Working through a nanobody interface on copper resistance protein C

The target is copper resistance protein C from Idiomarinaceae; the sequence used may be one domain of it: MKNLLKVALGAAMLLSISAHAHDELISSTPGDGTLLTASPSQIKLTFSGEVRLISVELLSDSGDTQALDFTMSRTAQAVKEIPVADDLSAGTYTVEWRAMSSDSHRMSGAFSFEVK
The starting binder is a nanobody, numbered, like the target, sequentially along the chain shown: QVQLQESGGGTVQPGGSLKLSCSAAPEDIDDLRGMGWFRQAPGQEREFVAGIYWLSGITYYADSVKGRFTISRDNAMNAVYLQMNSVKAEDTAVYYCAARDYESNKPSQEDFQYWGQGTQVTVSS

Structure prediction before any mutation:
């Protein structure tokens, strides 16, 4: 009668987190996981430090790209506002972004929101 | 530069299944925006089959393969796969793996810049 419960523990996920080095996305509008009752007019990204946003794409859940009015700037900034060119229909949308931190580290991420 | 290598092609009976694989060179993988599969039958233009966005994992398909083919990724192996189920004679073609790099900021499925050499799939009826 030995049920070995393995424990797993070790999993202290080492969120180590060194990934928190300097610059990371600290908030967005629309926020990740939010439900909006109207199409947003822009995507706003706020980073913990100044970054150069290299690319951003807005995707529907079917993989269709939605138009953004984005031009890459040479100037590093902590807040980036990207206009959404056309109203979004109801559905789930995902933003993918890539940036370069001021100390030249590459960063990227994705977040999603829903439009009712 | 991204280097792409397809494998898994071969002959399959109608209604059967086949899985294609494509590996990508690791040093360029973090710059990929997405990967996909295209195909070309003799005398035809190359046509899109399926794509996947690398960061989010969102997939999309040509109407002709929806419900039968599934694209997937394995980030640890730097690879994408195309599971082909319920194959039909019209699926016979050379299948190409393709990738979009980070520097292409145009929102278009046709903006794939890197291509493999292709692998033949033959559905023998």
């Amino acid at each position: 009668m030995k049920n070995l419960l393995k424990v797993a523990l070790g999993a202290a996920m080492l969120l180590s987190i060194s990934a928190h080095a300097h610059d990371e996305l600290i908030s967005s509008t629309p926020g990740d996981g939010t439900l909006l009752t109207a199409s947003p007019s822009q995507i706003k990204l706020t980073f913990s430090g100044e970054v150069r946003l290299i690319s951003v794409e807005l995707l529907s859940d079917s993989g269709d790209t939605q138009a953004l009015d984005f031009t890459m700037s040479r100037t590093a900034q902590a807040v980036k506002e990207i206009p959404v060119a056309d109203d979004l229909s109801a559905g789930t949308y995902t933003v993918e972004w890539r940036a370069m931190s001021s100390d030249s580290h590459r960063m990227s991420g994705a977040f999603s929101f829903e439009v009712k | 530069q991204v280097q792409l290598q397809e494998s898994g092609g071969g002959t399959v009976q109608p209604g059967g299944s086949l899985k294609l694989s494509c590996s990508a060179a690791p040093e360029d993988i973090d710059d990929l925006r997405g990967m996909g599969w295209f195909r070309q039958a003799p005398g035809q233009e190359r046509e899109f089959v399926a794509g996947i966005y690398w960061l989010s994992g969102i997939t999309y398909y040509a109407d002709s393969v929806k419900g039968r083919f599934t694209i997937s990724r394995d980030n640890a192996m730097n690879a994408v796969y195309l599971q082909m189920n319920s194959v039909k004679a019209e699926d016979t073609a050379v299948y190409y793996c393709a990738a979009r790099d980070y520097e292409s900021n145009k929102p278009s499925q046709e903006d794939f810049q890197y291509w493999g050499q292709g692998t033949q799939v033959t559905v023998s009826s």
Structures and binding outcomes alike were computed by models; nothing described here was measured in a laboratory.

The first design carried a single mutation, L55E, in CDR2 of the binder. Leu55 lay against target residues Glu96, Arg98 and Ser108, offering them a purely nonpolar side chain. Glutamate is similar in length but brings a negative charge. Predicted affinity decreased sharply, and the starting design stayed in place as the working design. The model could not settle on a reliable placement for Glu55, so its contacts cannot be read. A likely reason is that a negative charge was being placed close to the target's own Glu96.

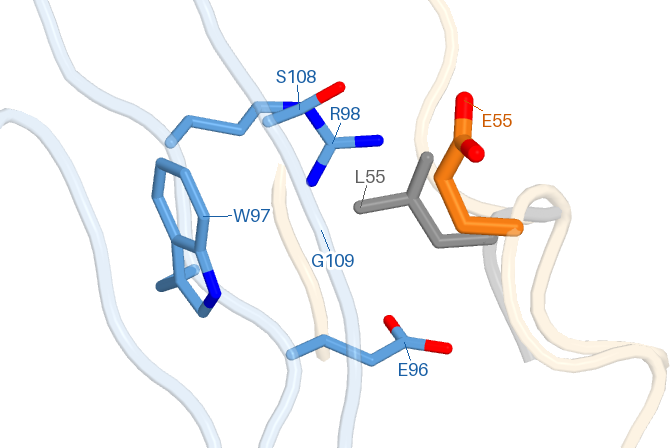
Close-up of L55E, laid onto the earlier design's pose, with the old side chain in gray, the new one in orange and target residues Glu96, Trp97, Arg98, Ser108 and Gly109 in blue. Only one of the repeated predictions is pictured each time, with dashes for its possible hydrogen bonds; the text goes by what most predictions agree on, which may be fewer bonds.

Next came S104N, in CDR3. Binder Ser104 had no lasting contact with the target, so this mutation exchanged one small polar side chain for a somewhat larger one away from the modelled interface. The design came out ahead in the prediction, and S104N was carried forward into the working design. Asn104 made no lasting contact with the target either. The contacts therefore do not explain the gain, and the position offers no lesson about the target's surface.

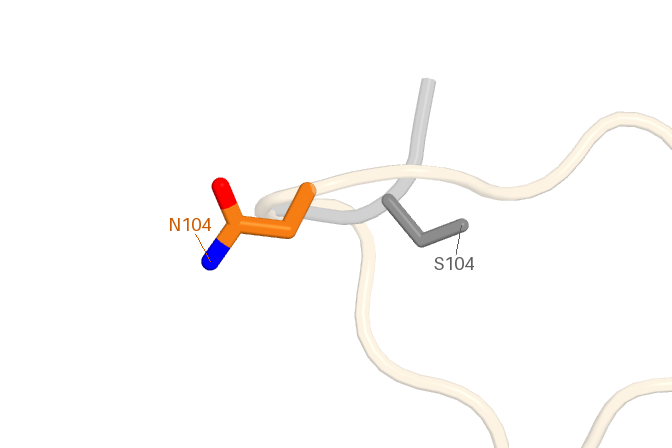
Close-up of S104N, where no target residue is close enough to be drawn.

The following design joined two CDR2 mutations, L55I/I58L, which in effect swapped the two side chains' identities. Leu55 touched target Glu96, Arg98 and Ser108, while Ile58 rested on target Leu59 and Thr94. The pair was predicted to improve binding, and both mutations were kept. Ile55 held all of its predecessor's contacts and added Gly109; Leu58 kept Leu59 but no longer reached Thr94. Nearby, binder Tyr60 now sat against target Ser62 and Gly63. There were losses too: the backbone hydrogen bond from binder Leu32 to target Arg98, the packing of binder Arg33 on Glu57 (its salt bridge remained), and the contact of binder Tyr102 with Ile54. The gain may reflect a better fit of nonpolar side chains of slightly different shape, but the two mutations were not separated, so neither can be given the credit.

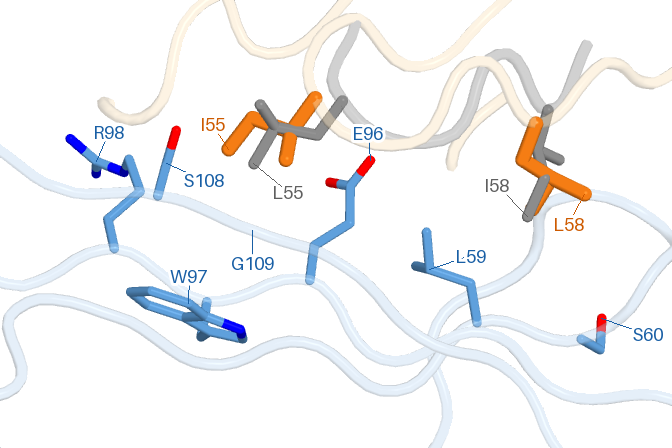
Close-up of L55I/I58L, with target residues Leu59, Ser60, Glu96, Trp97, Arg98, Ser108 and Gly109.

Attention then moved to CDR1 with R33G. Binder Arg33 formed a salt bridge with target Glu57, and glycine has no side chain with which to replace it. This design came out behind in the prediction, so Arg33 stayed. Gly33 was left with only marginal contact with target Glu96 and Arg98. Some interactions returned around it: the Leu32 backbone hydrogen bond to Arg98, and packing of binder Tyr102 on target Ile54 and Ser55. These evidently did not compensate, and the lost charge pairing with Glu57 is the likeliest reason.

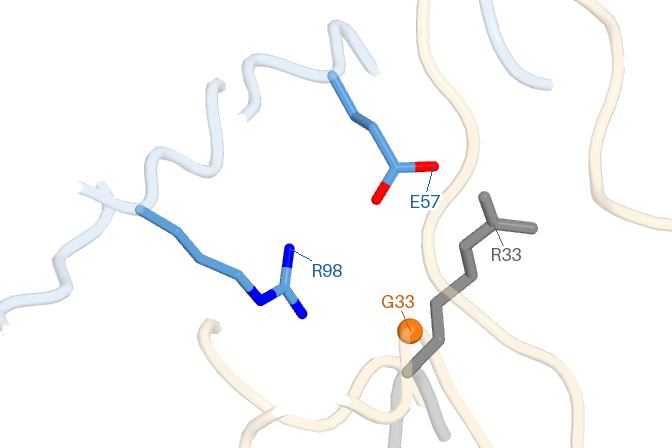
Close-up of R33G, with target residues Glu57 and Arg98.

D31Q/S56D changed two loops at once. In CDR1, binder Asp31 formed a salt bridge with target Arg106, which glutamine, being neutral, could not reproduce. In CDR2, binder Ser56 packed on target Glu96 and hydrogen-bonded to it through both its backbone and its side chain; aspartate would bring a negative charge there. Predicted affinity decreased sharply, and neither mutation was adopted. No dependable placement emerged for either new residue. Repulsion between Asp56 and Glu96 is a plausible contributor, as is the lost charge at position 31, but this design cannot apportion the blame.

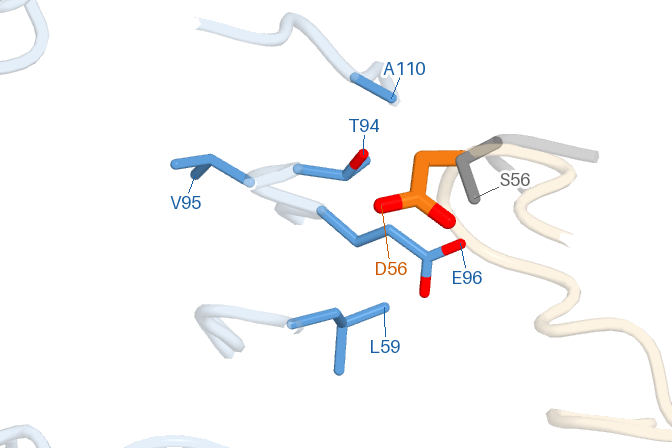
Close-up of S56D from the D31Q/S56D design, laid onto the earlier design's pose, with target residues Leu59, Thr94, Val95, Glu96 and Ala110.

W54L replaced a large CDR2 aromatic with a smaller aliphatic side chain. Binder Trp54 made only a glancing contact with target Glu96. The prediction was essentially unchanged, and the working design kept its tryptophan. Leu54 made the same slight contact with Glu96. With so little touching the target before or after, it is unsurprising that the swap hardly registered.

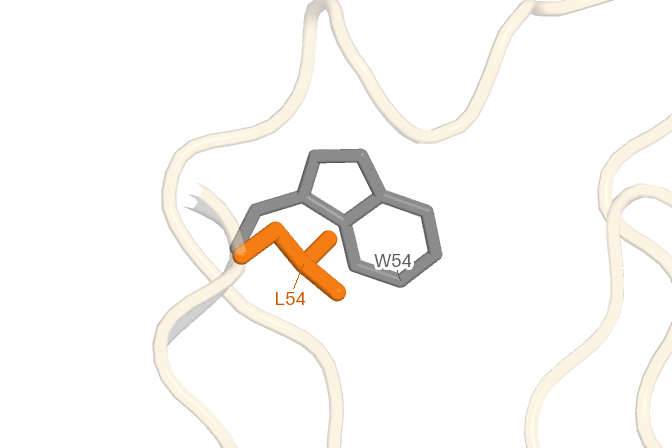
Close-up of W54L, where no target residue is close enough to be drawn.

R33S/Y102L returned to Arg33, with its salt bridge to target Glu57, and added a change in CDR3, where binder Tyr102 packed on target Arg98. Serine is small and uncharged; leucine is nonpolar but not aromatic. Together they were predicted to impair binding, and the working design was left as it was. Ser33 only grazed Glu57, Glu96 and Arg98, whereas Leu102 still packed on Arg98, and the Leu32 backbone hydrogen bond to Arg98 reappeared. Loss of the charge pairing with Glu57 is again a reasonable suspect, though the share owed to Y102L remains open.

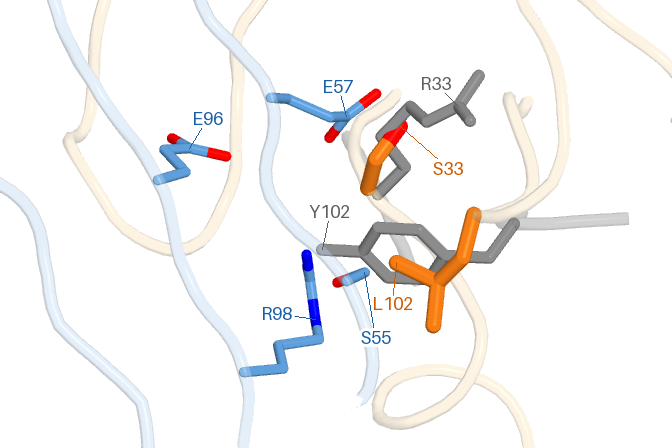
Close-up of R33S/Y102L, with target residues Ser55, Glu57, Glu96 and Arg98.

S56L tested position 56 by itself. Binder Ser56 was still packed on target Glu96, with hydrogen bonds from both its backbone and its side chain, and leucine is larger and has no polar group in its side chain. Predicted affinity decreased sharply, so Ser56 was retained. The model gave no trustworthy position for Leu56. The mutation removes the side-chain hydrogen bond to Glu96 and adds bulk, and either could account for the result.

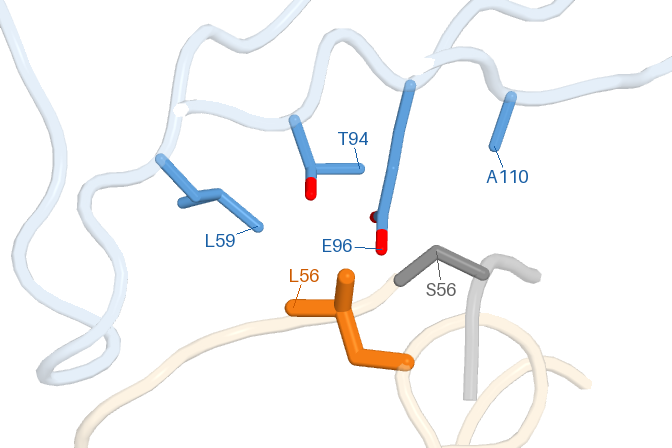
Close-up of S56L, with target residues Leu59, Thr94, Glu96 and Ala110.

With L58F, the side chain packed on target Leu59 became a larger, aromatic one. The design came out behind in the prediction, and Leu58 stayed. Phe58 left Leu59 and settled against target Asp61, Ser62 and Gly63, while binder Tyr60 lost its own packing on Ser62 and Gly63. The likely trouble is size: the bulkier ring appears to have taken over a surface that Tyr60 was already using.

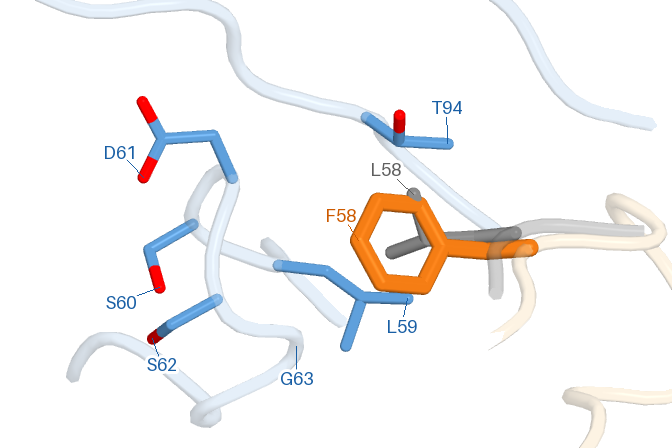
Close-up of L58F, with target residues Leu59, Ser60, Asp61, Ser62, Gly63 and Thr94.

I55R placed a long, positively charged side chain where binder Ile55 packed on target Glu96, Arg98, Ser108 and Gly109. Here the target offers charges of both signs, so attraction to Glu96 and repulsion from Arg98 were both conceivable. The design fell far behind in the prediction, and Ile55 was kept. Arg55 could not be placed with any confidence. Since glutamate had also fared badly at this position, the sign of the charge seems to matter less than the loss of a compact nonpolar side chain.

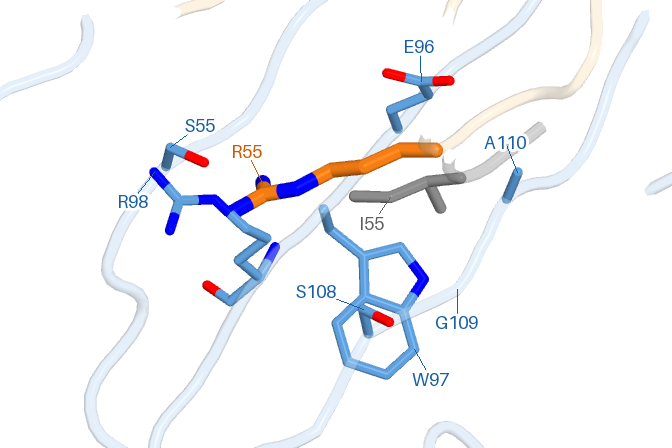
Close-up of I55R, laid onto the earlier design's pose, with target residues Ser55, Glu96, Trp97, Arg98, Ser108, Gly109 and Ala110.

Y102S examined the CDR3 tyrosine alone. Binder Tyr102 packed on target Arg98, and serine removes the aromatic ring. This mutation was predicted to impair binding and was not adopted. Ser102 kept no lasting contact with the target. The simplest inference is that the side chain was too small to cover Arg98 as the tyrosine had.

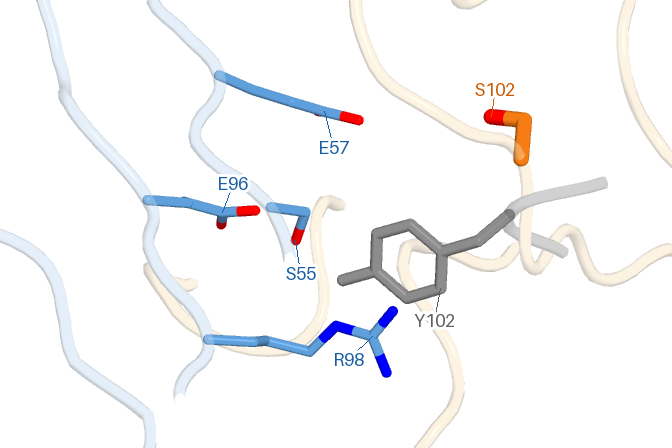
Close-up of Y102S, with target residues Ser55, Glu57, Glu96 and Arg98.

L58N put a polar side chain in place of binder Leu58, which was packed on target Leu59. Predicted affinity decreased sharply, and leucine remained in the working design. Yet Asn58 still packed on Leu59 and even gained a hydrogen bond to target Thr94. The contact list alone would not have foretold this result. One possible reason is the cost of burying a polar group against a nonpolar neighbor, which a single new hydrogen bond may not repay.

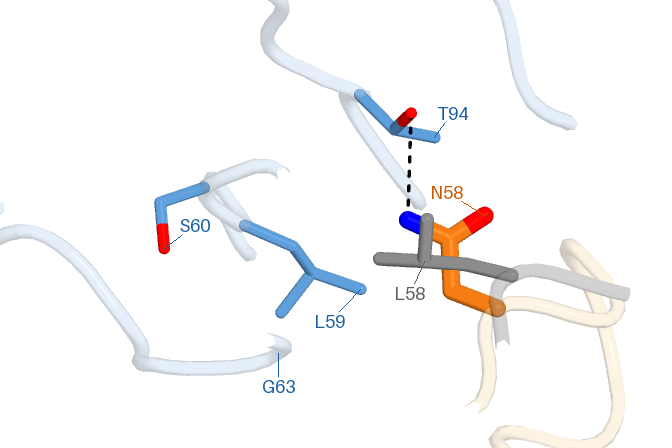
Close-up of L58N, with target residues Leu59, Ser60, Gly63 and Thr94.

I55M was a milder change at position 55, trading one nonpolar side chain for a longer, more flexible one. Binder Ile55 packed on target Glu96, Arg98, Ser108 and Gly109. The design came out behind in the prediction, and isoleucine stayed. Met55 touched the same four target residues, so the contacts do not account for the drop. The extra flexibility of methionine may be part of it.

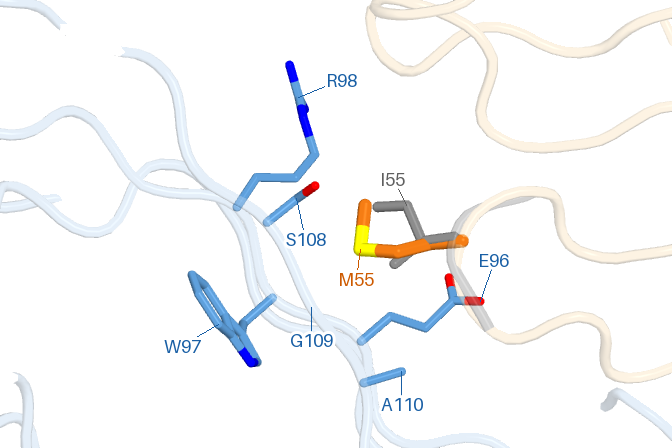
Close-up of I55M, with target residues Glu96, Trp97, Arg98, Ser108, Gly109 and Ala110.

S56T was the gentlest change made at position 56: threonine keeps serine's hydroxyl and adds one methyl group. Binder Ser56 packed on target Glu96 and held it with backbone and side-chain hydrogen bonds. Even so, predicted affinity decreased sharply, and serine was kept. Thr56 had no reliable modelled placement. Because the hydroxyl was preserved, the added size is the likelier problem, which suggests there is little room here.

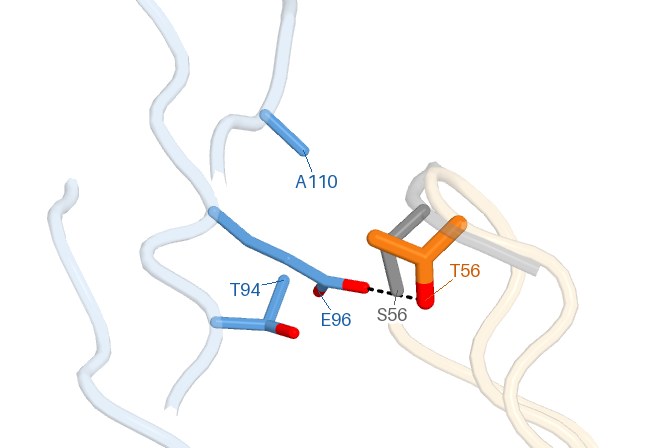
Close-up of S56T, with target residues Thr94, Glu96 and Ala110.

Q109R, in CDR3, exchanged a neutral polar side chain for a longer, positively charged one. Binder Gln109 had no lasting contact with the target. The mutation was predicted to improve binding and was carried forward into the working design. The side chain of Arg109 formed a hydrogen bond to the backbone of target Ser62 and packed on Gly63. Its greater length probably let it reach a loop that glutamine had left alone.

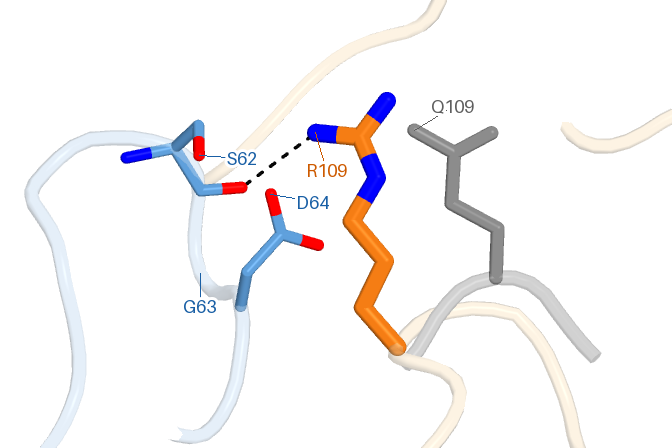
Close-up of Q109R, with target residues Ser62, Gly63 and Asp64.

D30E/Y60H paired a CDR1 mutation with one in CDR2. Binder Asp30 packed on target Arg106 and formed a salt bridge with it, and glutamate keeps the charge on a longer side chain. Binder Tyr60 packed on target Ser62 and Gly63, and histidine offers a smaller ring. The pair came out behind in the prediction, and neither mutation was kept. Glu30 preserved both interactions with Arg106, and binder Arg109 gained a salt bridge with target Asp64, but His60 had only faint contact with Ser62 and Gly63. That weakened packing is the more visible loss, though the two mutations were never tested apart.

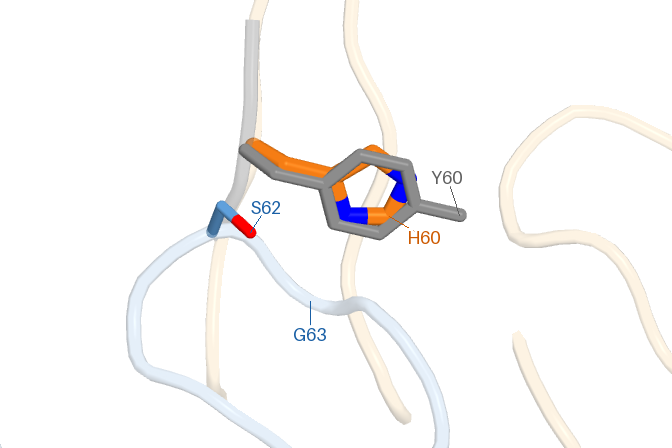
Close-up of Y60H from the D30E/Y60H design, with target residues Ser62 and Gly63.

The best design overall was therefore the one carrying S104N, L55I/I58L and Q109R, with a large predicted improvement over the start and a confidently modelled interface: QVQLQESGGGTVQPGGSLKLSCSAAPEDIDDLRGMGWFRQAPGQEREFVAGIYWISGLTYYADSVKGRFTISRDNAMNAVYLQMNSVKAEDTAVYYCAARDYENNKPSREDFQYWGQGTQVTVSS

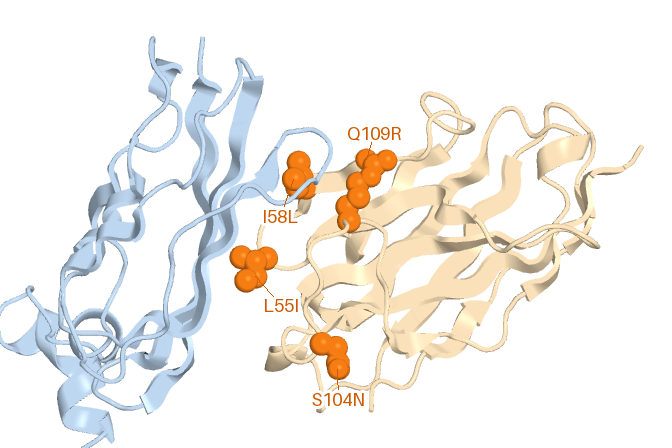
The whole final complex, with the target in pale blue, the binder in pale orange and the side chains that differ from the start shown as orange spheres.

For this target, the predictions favor a compact center in CDR2, with charged and aromatic side chains around it. Position 56 was the strictest: serine, bonded to target Glu96, was preferred, and threonine and leucine each fell far behind, as did aspartate in company with D31Q. Position 55 favors a compact nonpolar side chain against Glu96, Arg98, Ser108 and Gly109. Isoleucine was predicted to be better than methionine, and either charge was costly. Position 58 favors a nonpolar side chain of moderate size on Leu59; phenylalanine was too intrusive and asparagine worse still. Whether leucine there beats isoleucine is unresolved, because L55I and I58L arrived together.

Around that center, the predictions favor arginine at 33 to pair with Glu57, and tyrosine at 102 to cover Arg98. An acidic residue in CDR1 seems useful facing Arg106, a role modelled first for Asp31 and later for Asp30, though no mutation tested it alone. Arginine at 109 extends the interface to Ser62 and Gly63. Tyr60 probably helps on the same loop, with the doubt that its only replacement came alongside D30E. Tyr53, which packs on Leu59, Gly63 and Glu96 and hydrogen-bonds to the backbone of Gly63, was never varied. Position 54 appears tolerant, and the benefit of Asn104 remains unexplained. What the predictions advise against is charge at 55, any added bulk at 56, a polar or oversized side chain at 58, and giving up the charge at 33 or the ring at 102.